# Mutating a minibinder against a MogA/MoaB family protein

The starting design is a 73-residue minibinder that lays a five-stranded sheet across a MogA/MoaB family molybdenum cofactor biosynthesis protein from Streptomycetaceae. All structures here are models, and every effect on binding comes from a calculation rather than an experiment.

Target sequence: MTAPYTALVVTASNRASAGVYADRGGPLIAAALTELGFTVEGPRVVPDGDPVEQALRDGVEAGYDVVVTTGGTGISPTDRTPEATRSVLDREIPGIAEAIRAEGLAGVPTAALSRGVAGLAGTTLIVNLPGSTGGVRDGLAVLGRLLVHAVDQIRGGDHPGPSPRTQSGRTSGSMS

Starting design: DEDEDEEDLKITNVDIERDKKGNILYVIVYLPNGRFIIFLYLDPDRVVVAVRNKDGSYDGKTYTVEELEELLQ

The sheet covers a target helix running from Arg24 to Glu35. On one side, binder Glu17, Leu25 and Tyr26 reach a second target helix bearing Thr133 and Arg137. On the other, binder Arg52 and Tyr58 hydrogen-bond to the backbone of target Gly42. Each step mutates the incumbent, the best design so far, and is compared with it.

## Step 1: Asn13Glu + Asp15Ala + Gly60Ala

This combination is predicted to strengthen binding greatly and becomes the incumbent. On strand 1, Glu13 only grazes target Ala22, as asparagine did, and Ala15 rests on target Arg24, as aspartate did. On strand 5, Ala60 packs against target Thr34, which glycine scarcely reached. The added methyl may fill a gap and steady the strand, but no mutation can be credited alone.

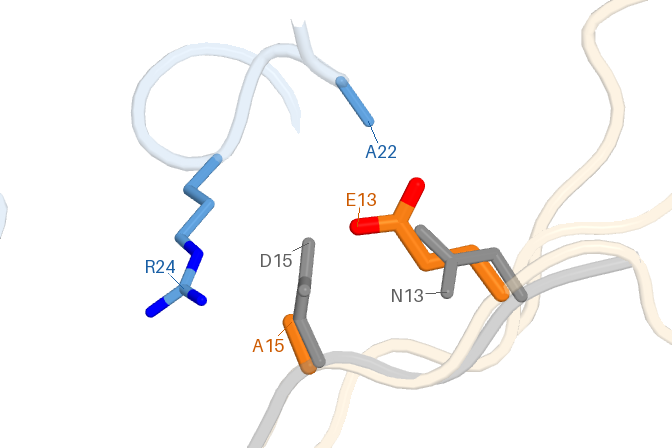
Asp15Ala and Asn13Glu near target Ala22 and Arg24, with old side chains gray, new ones orange and target residues blue. Dashes in these pictures mark polar contacts in a single prediction; a bond that most other predictions lack is treated as absent in the text.

## Step 2: Tyr26Phe + Tyr58Trp

The pair ranks better and is carried forward. Phe26, on strand 2, keeps the tyrosine's contacts with target Leu28 and Thr133. Trp58, on strand 5, retains the hydrogen bond to target Gly42 and spreads over target Pro27, Ala30, Ala31, Thr34 and Val40. Neighboring contacts shift both ways. The larger ring plausibly suits this mostly nonpolar patch, though its effect is not isolated.

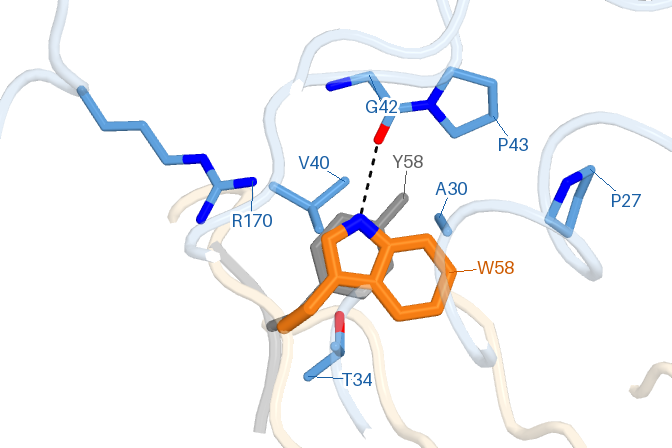
Tyr58Trp with target Pro27, Ala30, Thr34, Val40 and Gly42.

## Step 3: Ala15Leu + Asp59Met

These mutations are predicted to be harmless but bring no gain, so the incumbent stays. Leu15 lies against target Arg24 as alanine did, and position 59 remains at the fringe of target Thr34. The extra hydrophobic bulk finds no new partner.

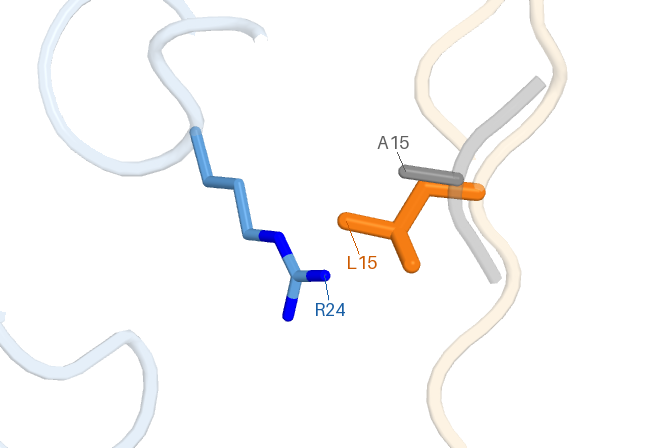
Ala15Leu beside target Arg24.

## Step 4: Val48Leu

This mutation is predicted to weaken binding sharply and is dropped. Valine, on strand 4, packs against target Glu35. Leucine also reaches target Ala31, but binder Ile38 loses its contact with that residue. The longer side chain probably crowds a closely fitted region, and it also lacks valine's preference for strands.

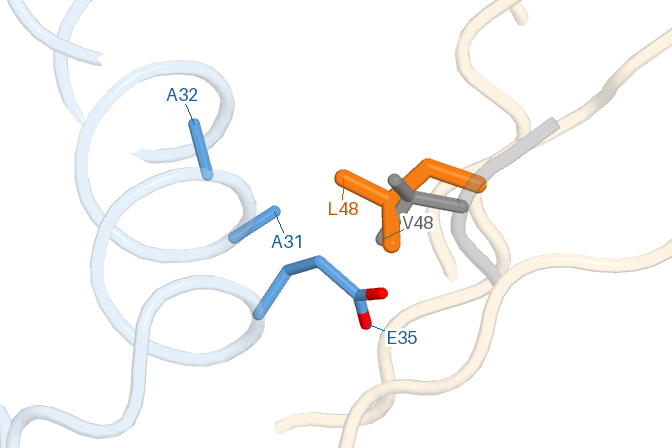
Val48Leu with target Ala31, Ala32 and Glu35.

## Step 5: Ala15Leu + Glu17Met + Asp59Ser

The variant ranks far worse and is discarded. Positions 15 and 59 keep their contacts, but Met17, on strand 1, gives up the glutamate's hydrogen bond to target Thr133 and hardly meets it. Since Leu15 was tolerated in step 3, the lost polar contact is the likeliest cause, although Ser59 may contribute.

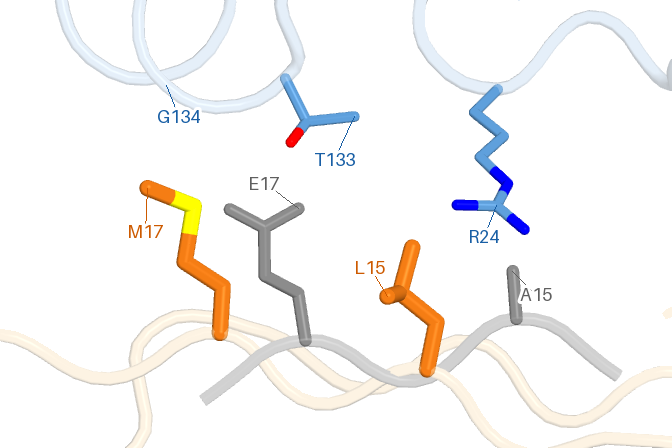
Glu17Met and Ala15Leu with target Arg24, Thr133 and Gly134.

## Step 6: Leu40Tyr + Arg52Leu

Predicted binding is about unchanged, and the incumbent stands. On strand 3, Tyr40 trades the leucine's contact with target Ala32 for target Arg137 and Leu140, while the backbones of binder Leu25 and Tyr41 gain hydrogen bonds to that arginine. Leu52 loses the bond to target Gly42. Gains and losses may cancel.

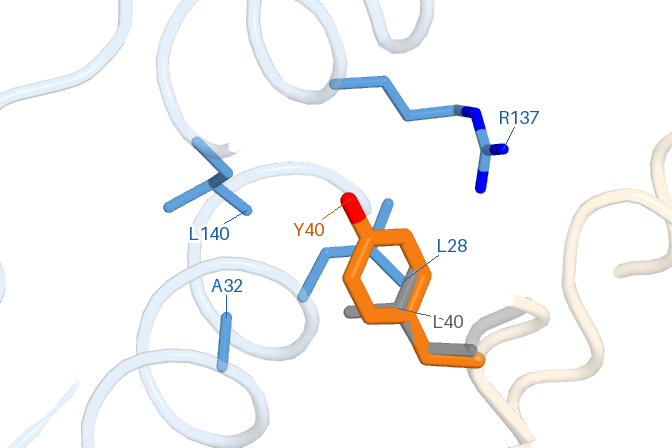
Leu40Tyr with target Leu28, Ala32, Arg137 and Leu140.

## Step 7: Phe26Leu + Tyr41Ile

Together these are predicted to impair binding severely, and neither is kept. Leu26 holds target Leu28 but no longer reaches target Thr133, and Ile41 loses the tyrosine's slight contact with target Arg137. A ring at 26 may be needed to span the two target helices, though either mutation could carry the cost.

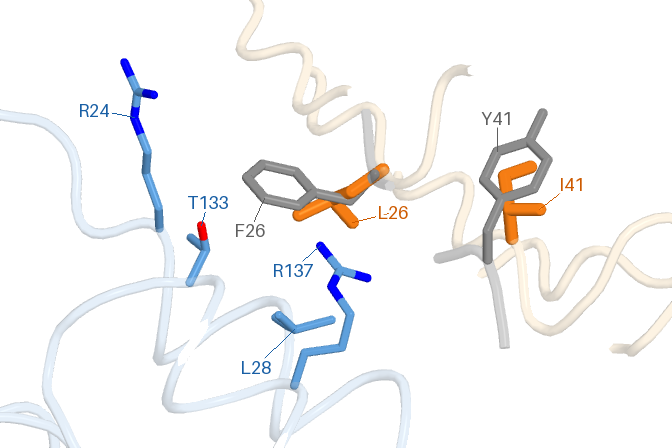
Phe26Leu and Tyr41Ile with target Arg24, Leu28, Thr133 and Arg137.

## Step 8: Val14Ile + Ala15Val + Leu40Ser

This variant ranks level with the incumbent and does not replace it. Position 14 has no stable target contact with either side chain, and Val15 still meets target Arg24. Ser40 exchanges packing on target Ala32 for a hydrogen bond to target Arg137, suggesting that this position accepts polar as well as nonpolar residues.

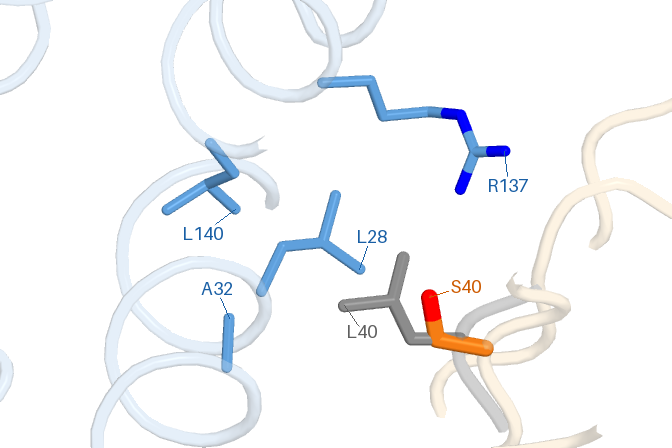
Leu40Ser with target Leu28, Ala32, Arg137 and Leu140.

## Step 9: Ile38Met + Arg52Glu + Asp59Ile

The trio is predicted to diminish binding drastically and is rejected. The model cannot place the binder reliably, so the new contacts are unknown. Ile38 sat on target Pro27 and Ala31, where a long methionine may fit poorly. Glutamate also lacks the donors with which Arg52 bonded to target Gly42. Position 59 was peripheral.

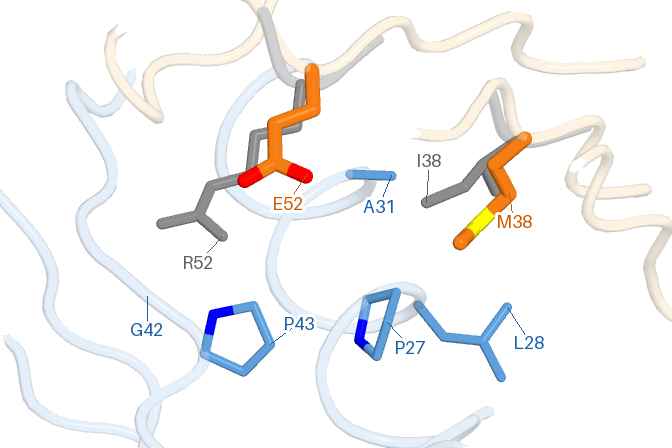
Ile38Met and Arg52Glu with target Pro27, Leu28, Ala31, Gly42 and Pro43.

## Step 10: Leu25Gln + Ser57Glu + Trp58Glu

This set is predicted to be very harmful and is abandoned. Here too, the binding geometry is uncertain. Leu25 had leaned on target Arg137, and Ser57 had no lasting contact. Replacing the broad Trp58 ring with a charge over a largely nonpolar patch is the most plausible cause, but remains an inference.

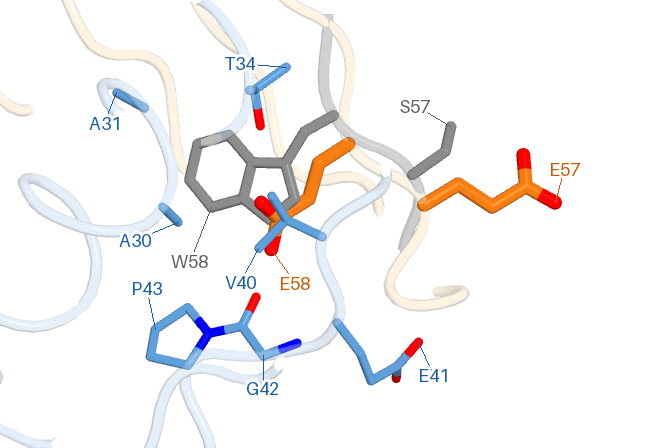
Trp58Glu and Ser57Glu with target Ala30, Thr34, Val40, Glu41 and Gly42.

## Step 11: Tyr30His + Leu40Glu

The pair ranks worse, leaving the incumbent in place. His30, on strand 2, still touches target Ala22 but loses the tyrosine's hydrogen bond to the backbone of target Asp23, perhaps for lack of reach. Glu40 leaves target Ala32 for a salt bridge with target Arg137. Forming that ion pair does not ensure a net gain.

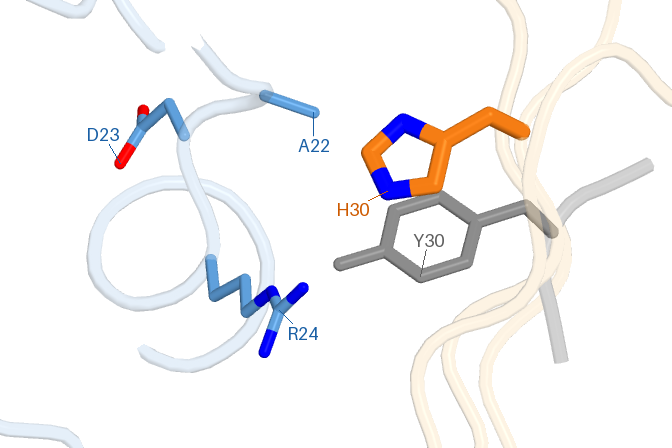
Tyr30His with target Ala22, Asp23 and Arg24.

## Step 12: Ala15Leu + Phe26Ala

These mutations are predicted to weaken binding and are not retained. Leu15 again meets target Arg24, while Ala26 keeps target Leu28 and loses target Thr133. Given step 3, removal of the ring is the probable cause. The penalty is smaller than in step 7, so side-chain size at 26 cannot alone explain both results.

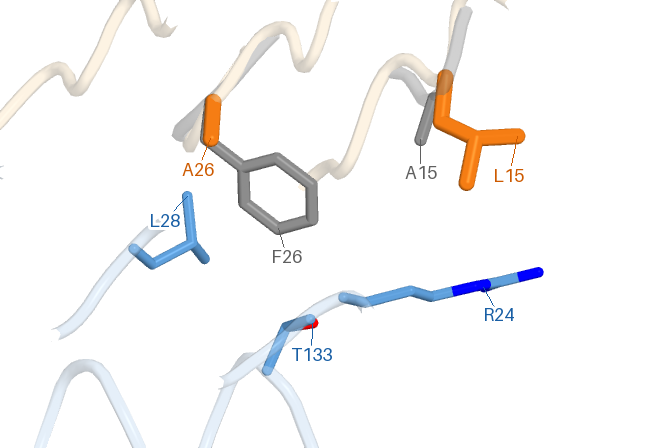
Phe26Ala and Ala15Leu with target Arg24, Leu28 and Thr133.

## Step 13: Ile38Val

This mutation is predicted to improve binding and yields a new incumbent. Valine, on strand 3, keeps the isoleucine's contacts with target Pro27 and Ala31, and binder Ile28 now packs against that proline too. Removing a methyl group may let the sheet settle closer to the helix.

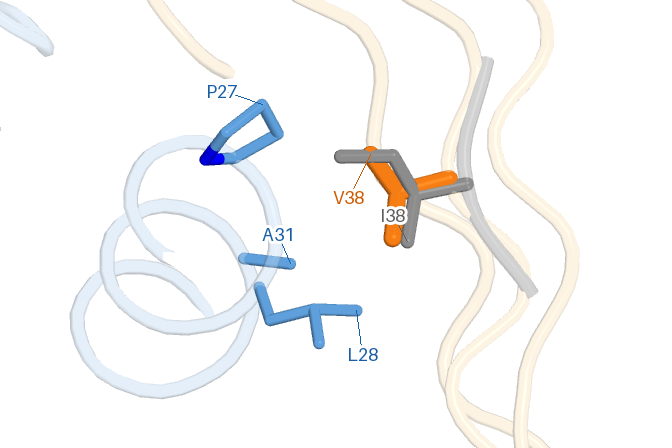
Ile38Val with target Pro27, Leu28 and Ala31.

## Step 14: Tyr30Ser + Val38Ile + Asp59Thr

The combination is predicted to diminish binding, so the incumbent remains. Ser30 loses both target Ala22 and Asp23, and Thr59 stays marginal to target Thr34. With isoleucine back at 38, binder Ile28 again loses target Pro27. That reversal undoes the previous gain, which leaves the cost of Tyr30Ser unresolved.

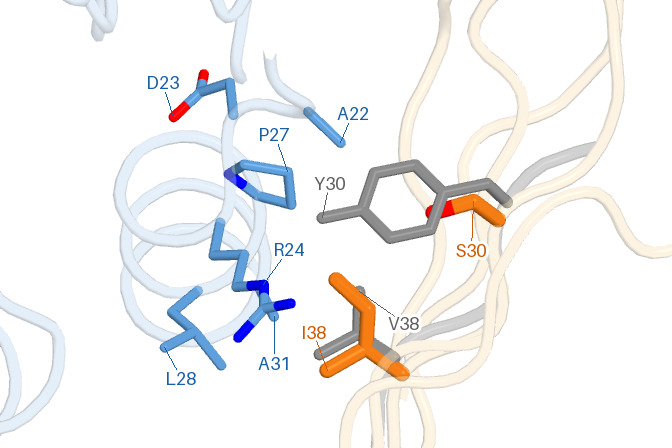
Val38Ile and Tyr30Ser with target Ala22, Asp23, Pro27 and Ala31.

## Step 15: Ile16Glu + Leu42Lys

The ranking hardly moves, and the pair is not adopted. Position 16 stays clear of the target. Lys42, on strand 3, forms a salt bridge with target Glu35 where leucine had no partner. Competition from water may limit the value of this ion pair.

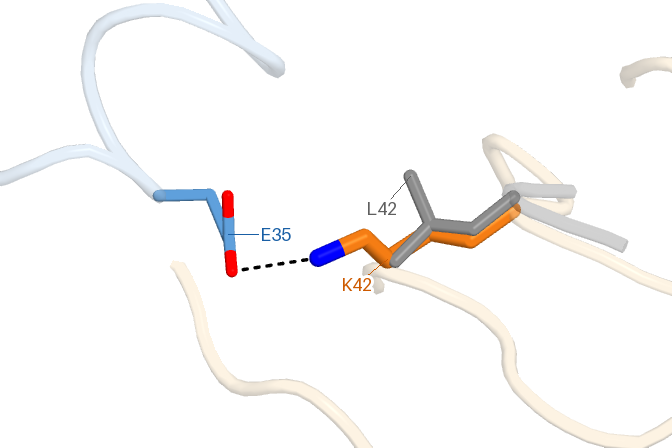
Leu42Lys beside target Glu35.

## Step 16: Asp43Ser

This mutation is predicted to be neutral and is left out. Neither side chain at this strand 3 position engages the target consistently, so the lost charge apparently matters little.

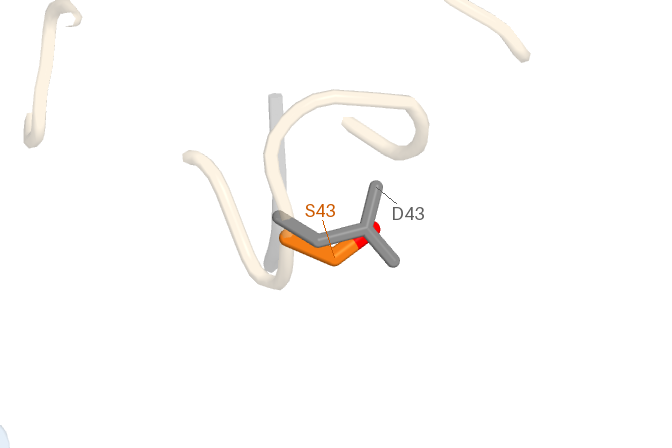
Asp43Ser, with no target residue near enough to draw.

## Step 17: Leu9Glu + Glu69Lys

The variant ranks about the same, and the incumbent holds. Both positions lie in the binder's helices and make no persistent target contact before or after, consistent with the lack of effect.

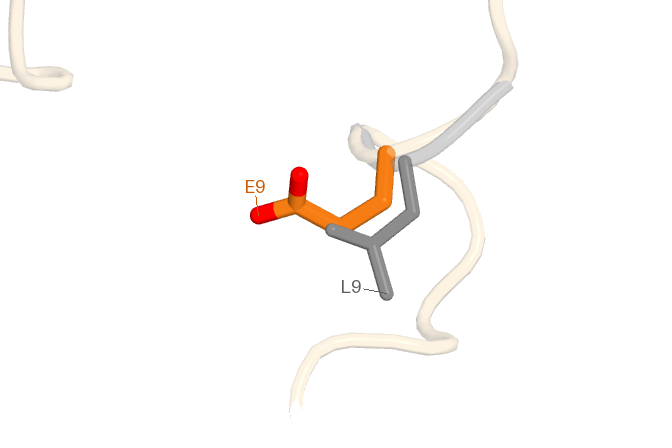
Leu9Glu, with no target residue within drawing range.

## The final design

The best design comes from step 13 and carries Asn13Glu + Asp15Ala + Tyr26Phe + Ile38Val + Tyr58Trp + Gly60Ala. It ranks far better than the start, and its interface is predicted with confidence.

Final design: DEDEDEEDLKITEVAIERDKKGNILFVIVYLPNGRFIVFLYLDPDRVVVAVRNKDGSWDAKTYTVEELEELLQ

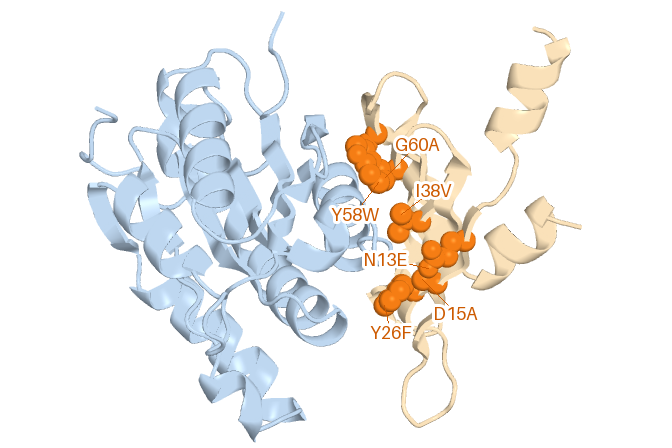
The final complex, with the target pale blue, the binder pale orange and side chains that differ from the start as orange spheres.

## What this target wants from a binder

The predictions favor compact nonpolar side chains over the central target helix. The clearest evidence, from single mutations, supports binder valines at 38, over target Pro27 and Ala31, and at 48, against target Glu35. Binder Ile28, Phe36, Ala50 and Ala60 complete this surface.

Around it, combined mutations point to aromatic residues: Phe26 spanning target Leu28 and Thr133, Trp58 covering the patch from target Pro27 to Val40, and probably Tyr30 bonding to target Asp23. They also favor keeping the hydrogen bond from binder Glu17 to target Thr133.

Binder position 15 accepts alanine, valine or leucine, and position 40 tolerates leucine, tyrosine or serine. The models argue against longer side chains at 38 and 48 and against removing the rings at 26 and 58. Variants that add salt bridges at the rim, or alter only residues away from the interface, show no predicted benefit.